# Tuning a nanobody against a bacterial multi-ubiquitin domain protein

The target was a bacterial multi-ubiquitin domain-containing protein, possibly just one domain of it. Its binding site spanned several strands and their neighboring loops.

Target sequence: MKQHNDDKCKPNQNVKVLLNGDKVKIKSGTYIVSDLKASLGTPSDYELEIVKDGELIPLSDNDEITICGKEVFISHVKCGGSS

Starting nanobody: EVQLVESGGGLVQAGGSLRLSCAASGSTKNRIFTRWYRQAPGKQRELVASITLGYRTDYVDSVKGRFTISRDNAENTLYLQMNSLKPEDTAVYYCWDIDYIDFDLEYWGQGTQVTVSS

Predicted starting complex, target first:
């Protein structure tokens, strides 16, 4: 029986996310964050953050994240460098 | 729904300063990414400056060190401080916002004219 609180969305679908305010088309599914950066087109040595409930949450390269669409990401150089 | 209204444009001599404002009406809690663009006659609209929820800023190279983007969350207003203005900065300046819940909803202001004379 499926629980009402679904933790996964349908994988391998074309979805849209935001990266630094730009729309990016990506496949839904579960990513290792380092692979997610490549799929988003952001450099591997940038920090990637996700916006949740108005807060910026850093993502570590080894973390897993499930992409369902409408996720909002910010990427930037590490250590507070200029943009 | 969000409406954006720019103000603060005008005619200024080279070397002068202007402060542009962009007042937003509607939901302010959706404002993660806000930007200033400009469009000179006969040219494509170009990004000038951006600011994020984390207050990270970015600028086109031609304005770095001269322009400063900022936001005032209490007044729901985006600003662009423009110093050391050059004739090349002459353009209509637009603010931009995107609804992070519905990415198809981009909001643009009407624009404010900035004219820099030598």
């Amino acid at each position: 029986m499926k629980q009402h609180n679904d933790d996964k969305c349908k994988p391998n679908q074309n979805v849209k996310v935001l990266l630094n305010g730009d729309k990016v088309k990506i496949k839904s599914g579960t990513y290792i964050v380092s692979d997610l950066k490549a799929s988003l087109g952001t450099p591997s040595d940038y920090e990637l953050e996700i916006v949740k409930d108005g807060e910026l949450i850093p993502l570590s390269d080894n973390d897993e994240i499930t992409i369902c669409g409408k996720e909002v990401f910010i990427s930037h150089v590490k250590c507070g460098g200029s943009s | 729904e969000v409406q954006l209204v720019e103000s603060g444009g005008g005619l200024v001599q080279a070397g002068g300063s202007l402060r542009l404002s962009c007042a937003a009406s509607g939901s302010t809690k959706n404002r993660i990414f806000t930007r200033w663009y400009r469009q000179a006659p006969g040219k494509q609209r170009e990004l000038v400056a951006s600011i994020t929820l984390g207050y990270r800023t970015d600028y086109v190279d031609s304005v770095k060190g001269r322009f400063t983007i900022s936001r005032d969350n209490a007044e729901n207003t985006l600003y662009l401080q423009m110093n050391s203005l050059k004739p090349e900065d002459t353009a209509v300046y637009y603010c931009w916002d995107i609804d992070y819940i519905d990415f198809d909803l981009e909001y643009w202001g009407q624009g404010t004219q900035v004219t820099v004379s030598s």

The site's strands carried the hydrophobic target residues V17, L18, V51, L56, V72 and I74, along with K16, D22 and K23, while loops supplied N20, G21, G54 and K70. Residues are numbered sequentially along each chain, not by an antibody scheme.

All structures and binding outcomes here were computed, not measured. Each step mutated the baseline, meaning the best design up to that point.

## Step 1: R35T

The nanobody's R35, in CDR1, hydrogen-bonded to the backbone of target N20 and G21 and formed a salt bridge with D22. The predicted effect of R35T was to reduce binding sharply, so R35 stayed. The variant could not be placed reliably on the target. Threonine is short and neutral, and probably could replace neither arginine's reach nor its charge.

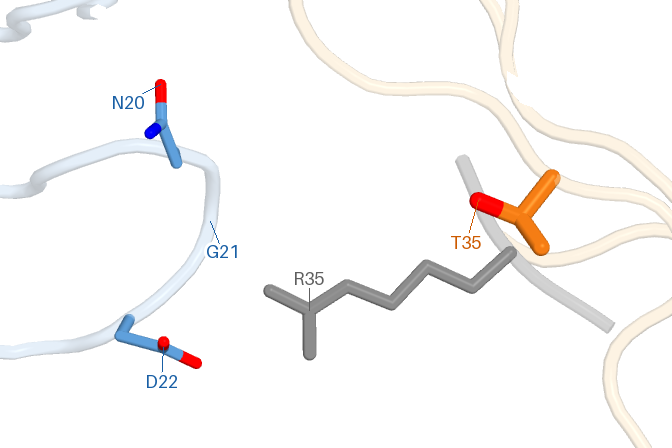
R35T near target N20, G21 and D22, with the old side chain gray, the new one orange and target residues blue. Only one of the repeated predictions is pictured each time, with dashes for its possible hydrogen bonds; a bond that most other predictions lack is treated as absent in the text.

## Step 2: F33L

The nanobody's F33, also in CDR1, lay against target L18, N20, G21, V72 and I74. With F33L, the target was expected to be held more weakly, and the mutation was dropped. No dependable binding pose emerged. Leucine is hydrophobic too, but may not cover this patch as a flat ring does.

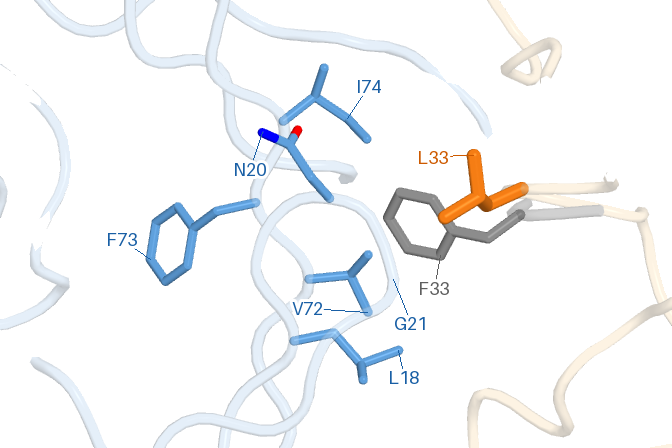
F33L near target L18, N20, G21, V72 and I74.

## Step 3: Y100M

In CDR3, the nanobody's Y100 rested on target V72. Against the baseline, Y100M won on predicted affinity and was carried forward.

M100 touched target L18 instead, and the nanobody's I101 gained a backbone hydrogen bond to target K70. Hydrogen bonds from nanobody R35 to target G21 and from nanobody R56 to target H76 disappeared. Flexible methionine may have let CDR3 settle more comfortably.

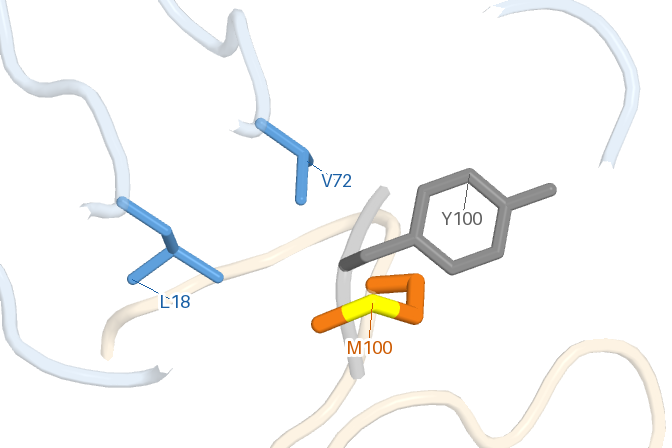
Y100M with target L18 and V72.

## Step 4: T52S and R56I

In CDR2, the nanobody's T52 contacted target I74, and its R56 leaned on target H76. Together, T52S and R56I improved predicted binding, and both joined the baseline.

S52 only grazed target I74, which the new I56 now lay against. A branched hydrocarbon plausibly suits that nonpolar neighbor, though this step could not divide the credit between the mutations.

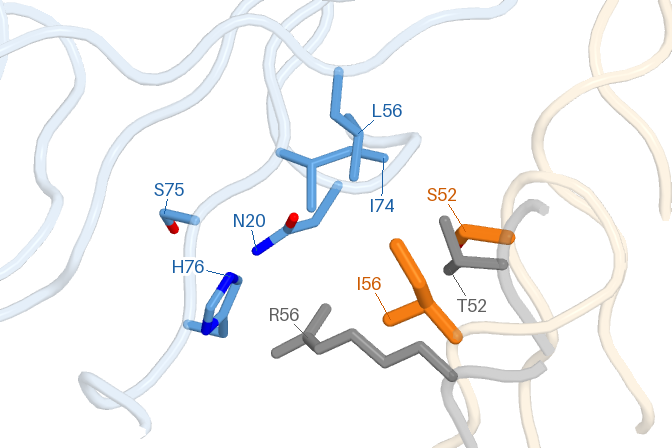
T52S and R56I near target L56, I74 and H76.

## Step 5: F103W

The nanobody's F103, in CDR3, covered target K16, V17, L18, K23 and K70. With F103W, the modelled grip was about equally tight, so the baseline stood.

W103 kept those partners and added a backbone hydrogen bond to K23. However, nanobody I98 left target L18, and nanobody D104 lost its salt bridge to target K16. The larger ring seemed to fit, with gains and losses perhaps cancelling.

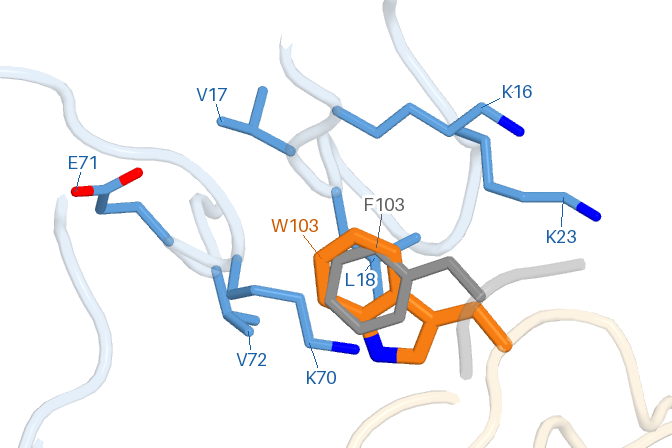
F103W among target K16, V17, L18, K23 and K70.

## Step 6: I56A

The nanobody's I56 sat against target I74. I56A lost heavily on predicted affinity and was discarded. A56 made no lasting contact, and nanobody L53 also slipped off I74. This suggested that CDR2 needed more than a methyl group here to anchor it.

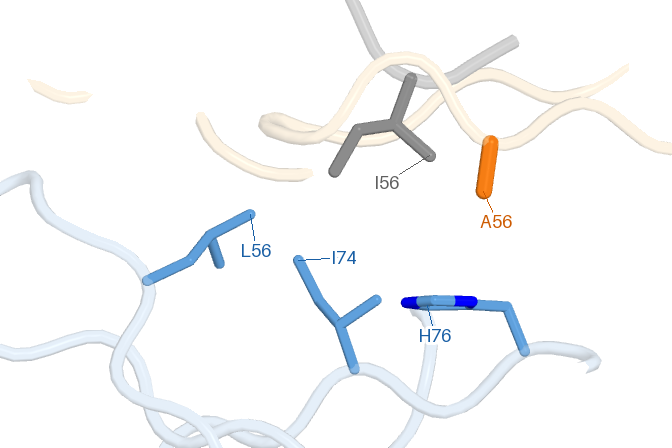
I56A near target L56, I74 and H76.

## Step 7: Y55F and F103Y

The nanobody's Y55, in CDR2, brushed target L56, while its F103 occupied the patch around target L18. Combining Y55F with F103Y reduced predicted binding, and neither was kept.

F55 found no stable partner. Y103 gained hydrogen bonds with target K23 and K70 but lost K16, and nanobody L53 left target I74. The new bonds apparently did not compensate, though either mutation could have been responsible.

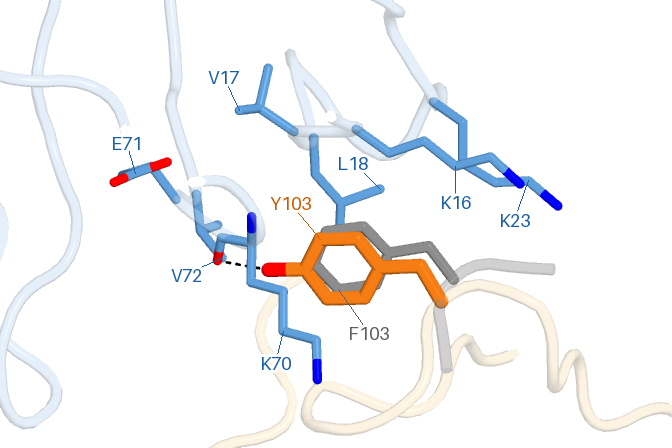
F103Y among target K16, V17, L18, K23 and K70.

## Step 8: F33L and I101T

The nanobody's F33 covered target L18, V72 and I74, and the backbone of its I101 bonded to target K70. With F33L and I101T, the target was expected to be held far more weakly, so both were dropped. The complex was too uncertain to interpret. F33L had already hurt an earlier baseline, but threonine's share remained unknown.

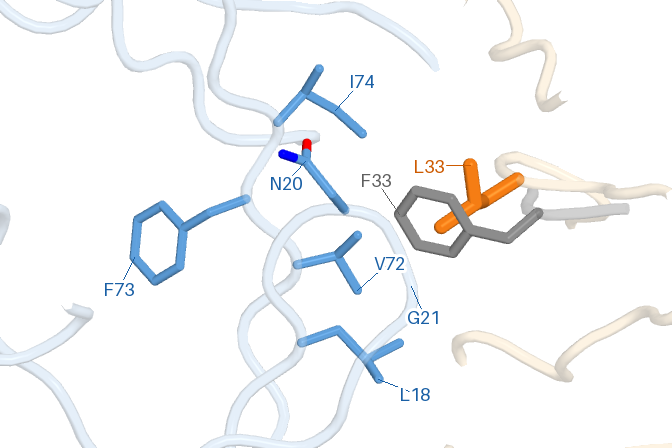
F33L, one of this step's mutations, near target L18, V72 and I74.

## Step 9: Y55G and E106D

The nanobody's Y55 lightly touched target L56, and its E106, in CDR3, formed a salt bridge with target K23. The variant with Y55G and E106D lost badly on computed affinity and was set aside.

D106 kept the salt bridge, but G55 had no persistent contact. Nanobody L53 lost target I74, and nanobody F103 lost target K23. Glycine may have loosened CDR2, or the shorter acid may have tugged CDR3 out of position.

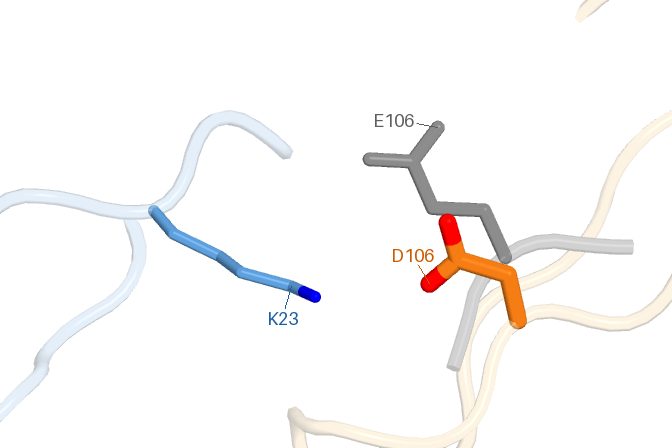
E106D with target K23.

## Step 10: F103V

The ring of nanobody F103 spanned target V17, L18 and the nearby lysines. F103V greatly reduced predicted binding, so phenylalanine stayed.

V103 reached only L18. Nanobody M100 also lost that residue, and the bond from nanobody I101 to target K70 vanished. Valine was probably too small to fill the patch and support the surrounding loop.

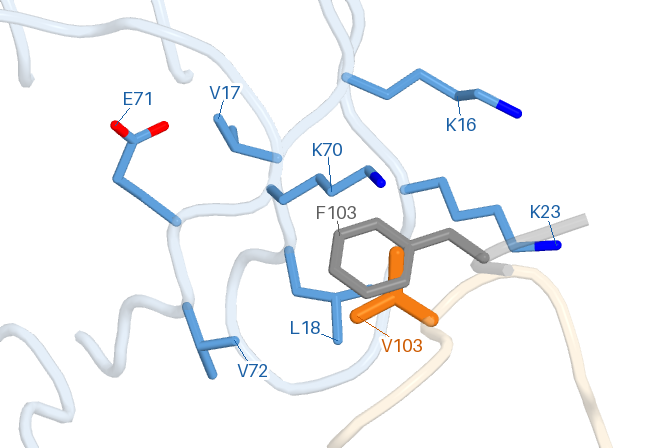
F103V among target K16, V17, L18, K23 and K70.

## Step 11: F33G and I101V

F33G changed the nanobody ring lying over target L18, V72 and I74, while I101V shortened the residue whose backbone bonded to target K70. The modelled hold became far weaker, and neither was adopted. No trustworthy pose was found. Removing the ring likely left a gap, although valine's effect was not isolated.

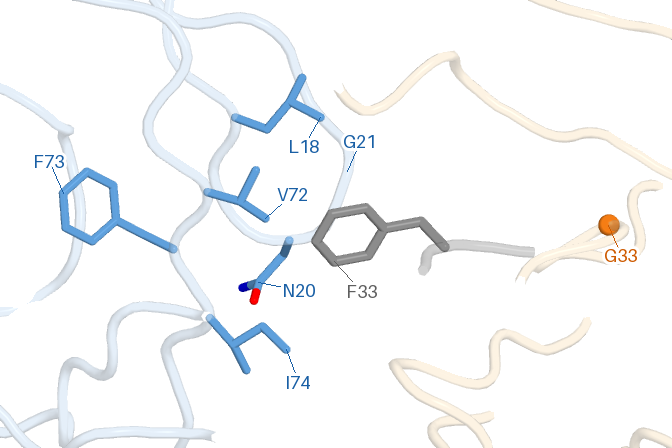
F33G, laid onto the earlier design's pose, near target L18, V72 and I74.

## Step 12: F33L and I101L

This step paired F33L, at the nanobody's contact with target L18, V72 and I74, with I101L, at its backbone link to target K70. The variant lost by a wide margin on predicted affinity and was dropped. Its placement was again uncertain. Since every I101 mutation had accompanied an F33 mutation, the preferences of position 101 remained unclear.

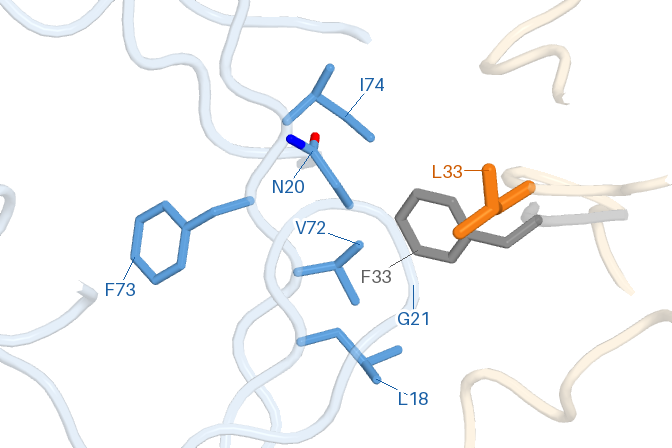
F33L near target L18, N20, G21, V72 and I74.

## Step 13: F103D

The nanobody's F103 met both hydrophobic residues and lysines on the target, including L18, K16 and K70. F103D reduced predicted binding and was not kept.

D103 made only glancing contact with K70, so charge seemed a poor substitute for a ring. Nanobody I32 and R35 picked up contacts with target V72 and G21, respectively. The contacts did not clearly explain why aspartate cost less than valine.

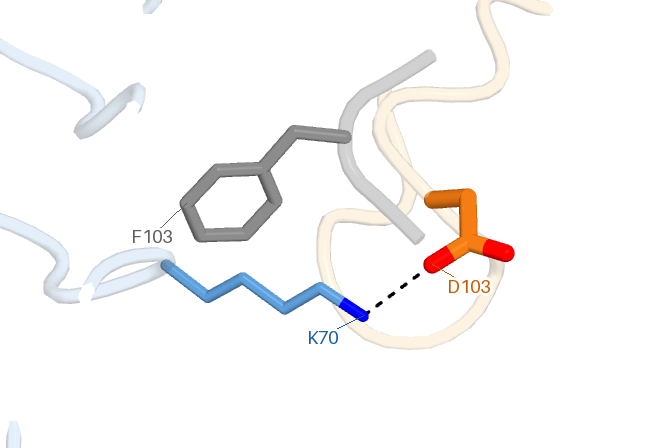
F103D near target K70, with the old binder laid onto the new pose.

## Step 14: F33W

The nanobody's F33 fitted between the target's N20–G21 loop and its L18, V72 and I74. With F33W, the target was expected to be held much more weakly, so F33 remained. The variant had no convincing pose. Tryptophan may be too bulky for a spot that seemed to select for shape as well as aromatic character.

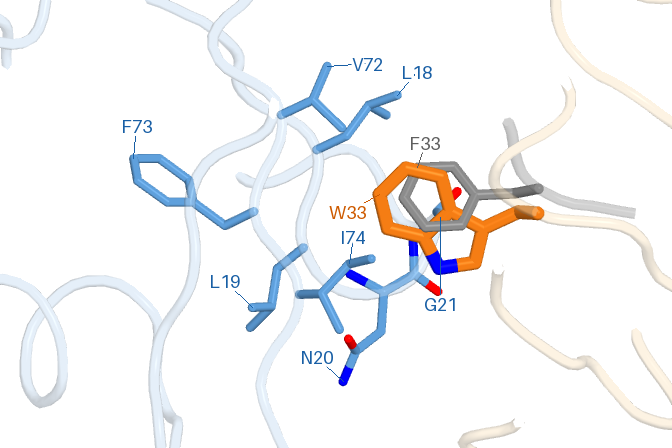
F33W near target L18, N20, G21, V72 and I74.

## Step 15: I32V and T34Q

In CDR1, the nanobody's I32 touched target V51, while its T34 had no regular partner on the target. The variant with I32V and T34Q won on predicted affinity and became the baseline.

V32 only skimmed target V72, and Q34 still made no lasting contact. Nanobody R35 gained contact with target G21, and nanobody L53 with target G54. The benefit may have been indirect, through better seating of the loops, and could not be assigned to either mutation.

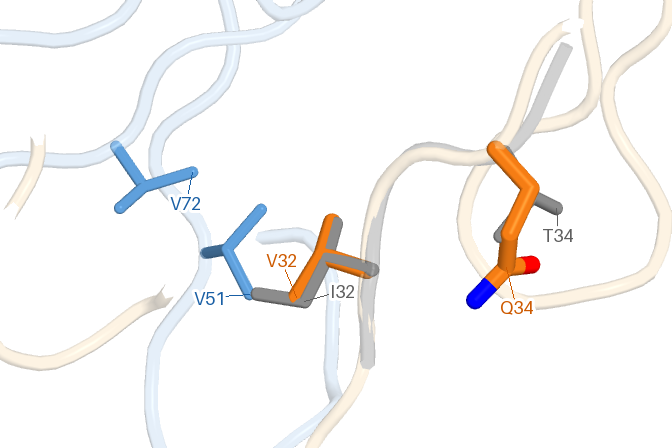
I32V and T34Q with target V51 and V72.

## Step 16: I98Y

The nanobody's I98, in CDR3, rested against target L18. I98Y cut predicted binding sharply and was discarded.

Y98 still touched L18, but nanobody M100 shifted from there to target V51. The bond from nanobody I101 to target K70 broke, and nanobody L53 lost target V51. The ring probably crowded its neighbors, and a new salt bridge from nanobody D104 to target K23 did not make up for it.

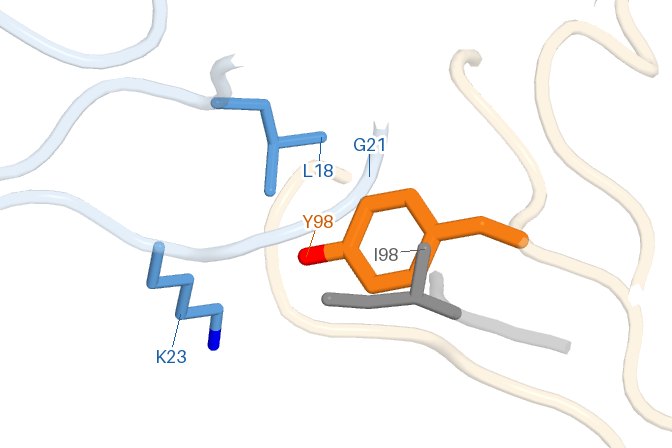
I98Y near target L18, G21 and K23.

## Step 17: D99N and F103W

In CDR3, the nanobody's D99 had no stable target contact, while F103 covered the patch around target L18. With D99N and F103W, the expected hold was about as tight as before, leaving the baseline unchanged.

N99 stayed unengaged, and W103 repeated its earlier trade. It gained a backbone bond to target K23, while nanobody I98 and D104 lost target L18 and K16, respectively. Tryptophan again looked tolerable.

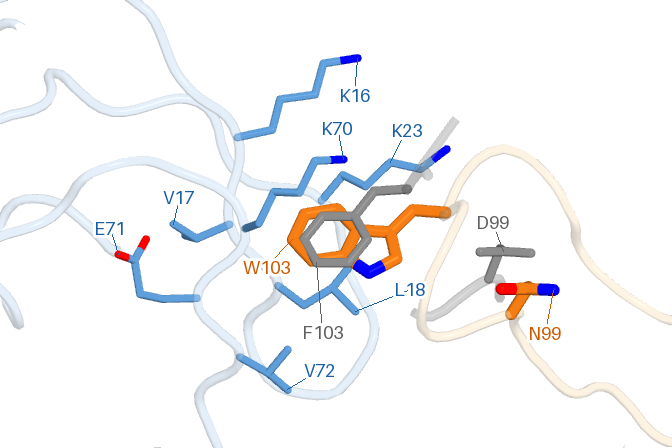
D99N and F103W with target K16, V17, L18, K23 and K70.

## Step 18: F33Y

The nanobody's F33 presented a nonpolar ring to target L18, N20, G21, V72 and I74. F33Y lost heavily on predicted affinity and was not adopted.

Y33 kept all those contacts and even hydrogen-bonded to the backbone of target N20 and F73, although nanobody L53 lost target I74. The contacts alone did not explain so large a drop. Burying the hydroxyl may have cost more than its bonds returned.

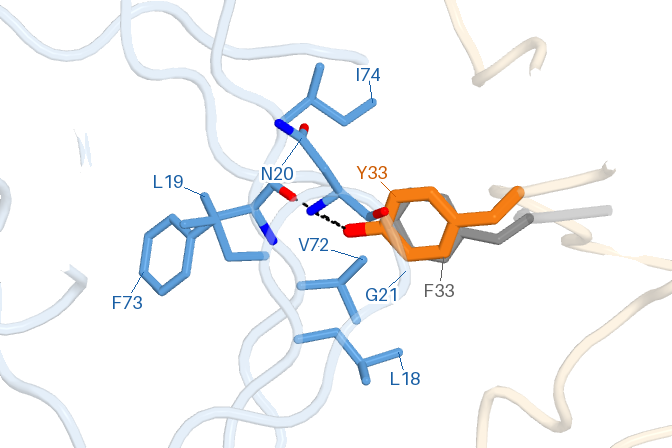
F33Y near target L18, N20, V72, F73 and I74.

## Step 19: D99N

The nanobody's D99 made no consistent contact with the target. On its own, D99N did essentially nothing to predicted binding, and the baseline stood. N99 was equally uninvolved, though nanobody F103 gained a backbone hydrogen bond to target K23. The charge here seemed to matter little.

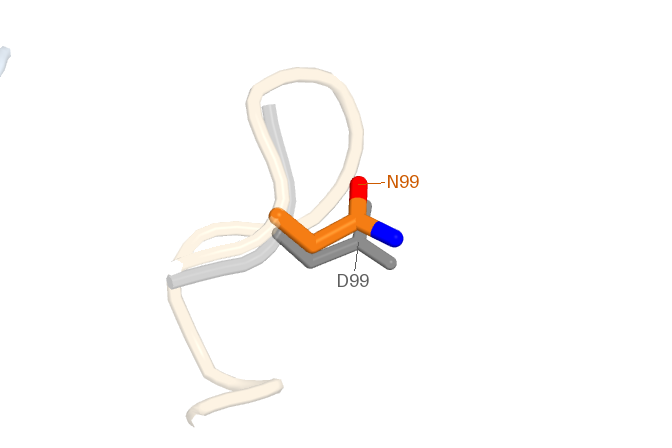
D99N, with no target residue close enough to be drawn.

## What this target wants from a binder

The best design came from step 15 and carried I32V, T34Q, T52S, R56I and Y100M. It was predicted to bind far better than the starting nanobody, with a confidently modelled interface.

Final nanobody: EVQLVESGGGLVQAGGSLRLSCAASGSTKNRVFQRWYRQAPGKQRELVASISLGYITDYVDSVKGRFTISRDNAENTLYLQMNSLKPEDTAVYYCWDIDMIDFDLEYWGQGTQVTVSS

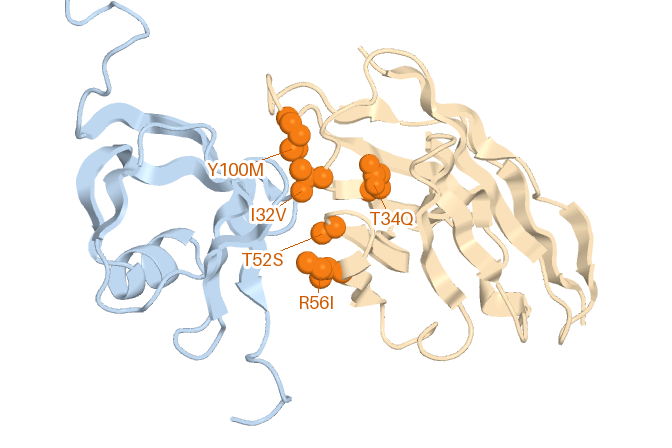
The final complex, with the target pale blue, the nanobody pale orange and side chains that differ from the start as orange spheres.

In CDR1, the predictions favored phenylalanine at 33, over target L18, V72 and I74. They also favored arginine at 35, to reach the backbone of target N20 and G21 and pair with D22. In CDR2, they favored hydrophobic bulk against target I74, supplied by the nanobody's L53 and I56.

In CDR3, they favored isoleucine at 98 and methionine at 100 against target L18, with phenylalanine or tryptophan at 103 spanning that residue and the nearby lysines. The best design also kept the backbone bond from nanobody I101 to target K70, and salt bridges from nanobody D104 and E106 to target K16 and K23, though none of these was tested alone.

The predictions argued against every replacement tried for nanobody F33, against shrinking positions 35, 56 or 103, and against tyrosine at 98. Overall, they favored well-fitted hydrophobic side chains, and extra hydrogen bonds were no guarantee of tighter modelled binding.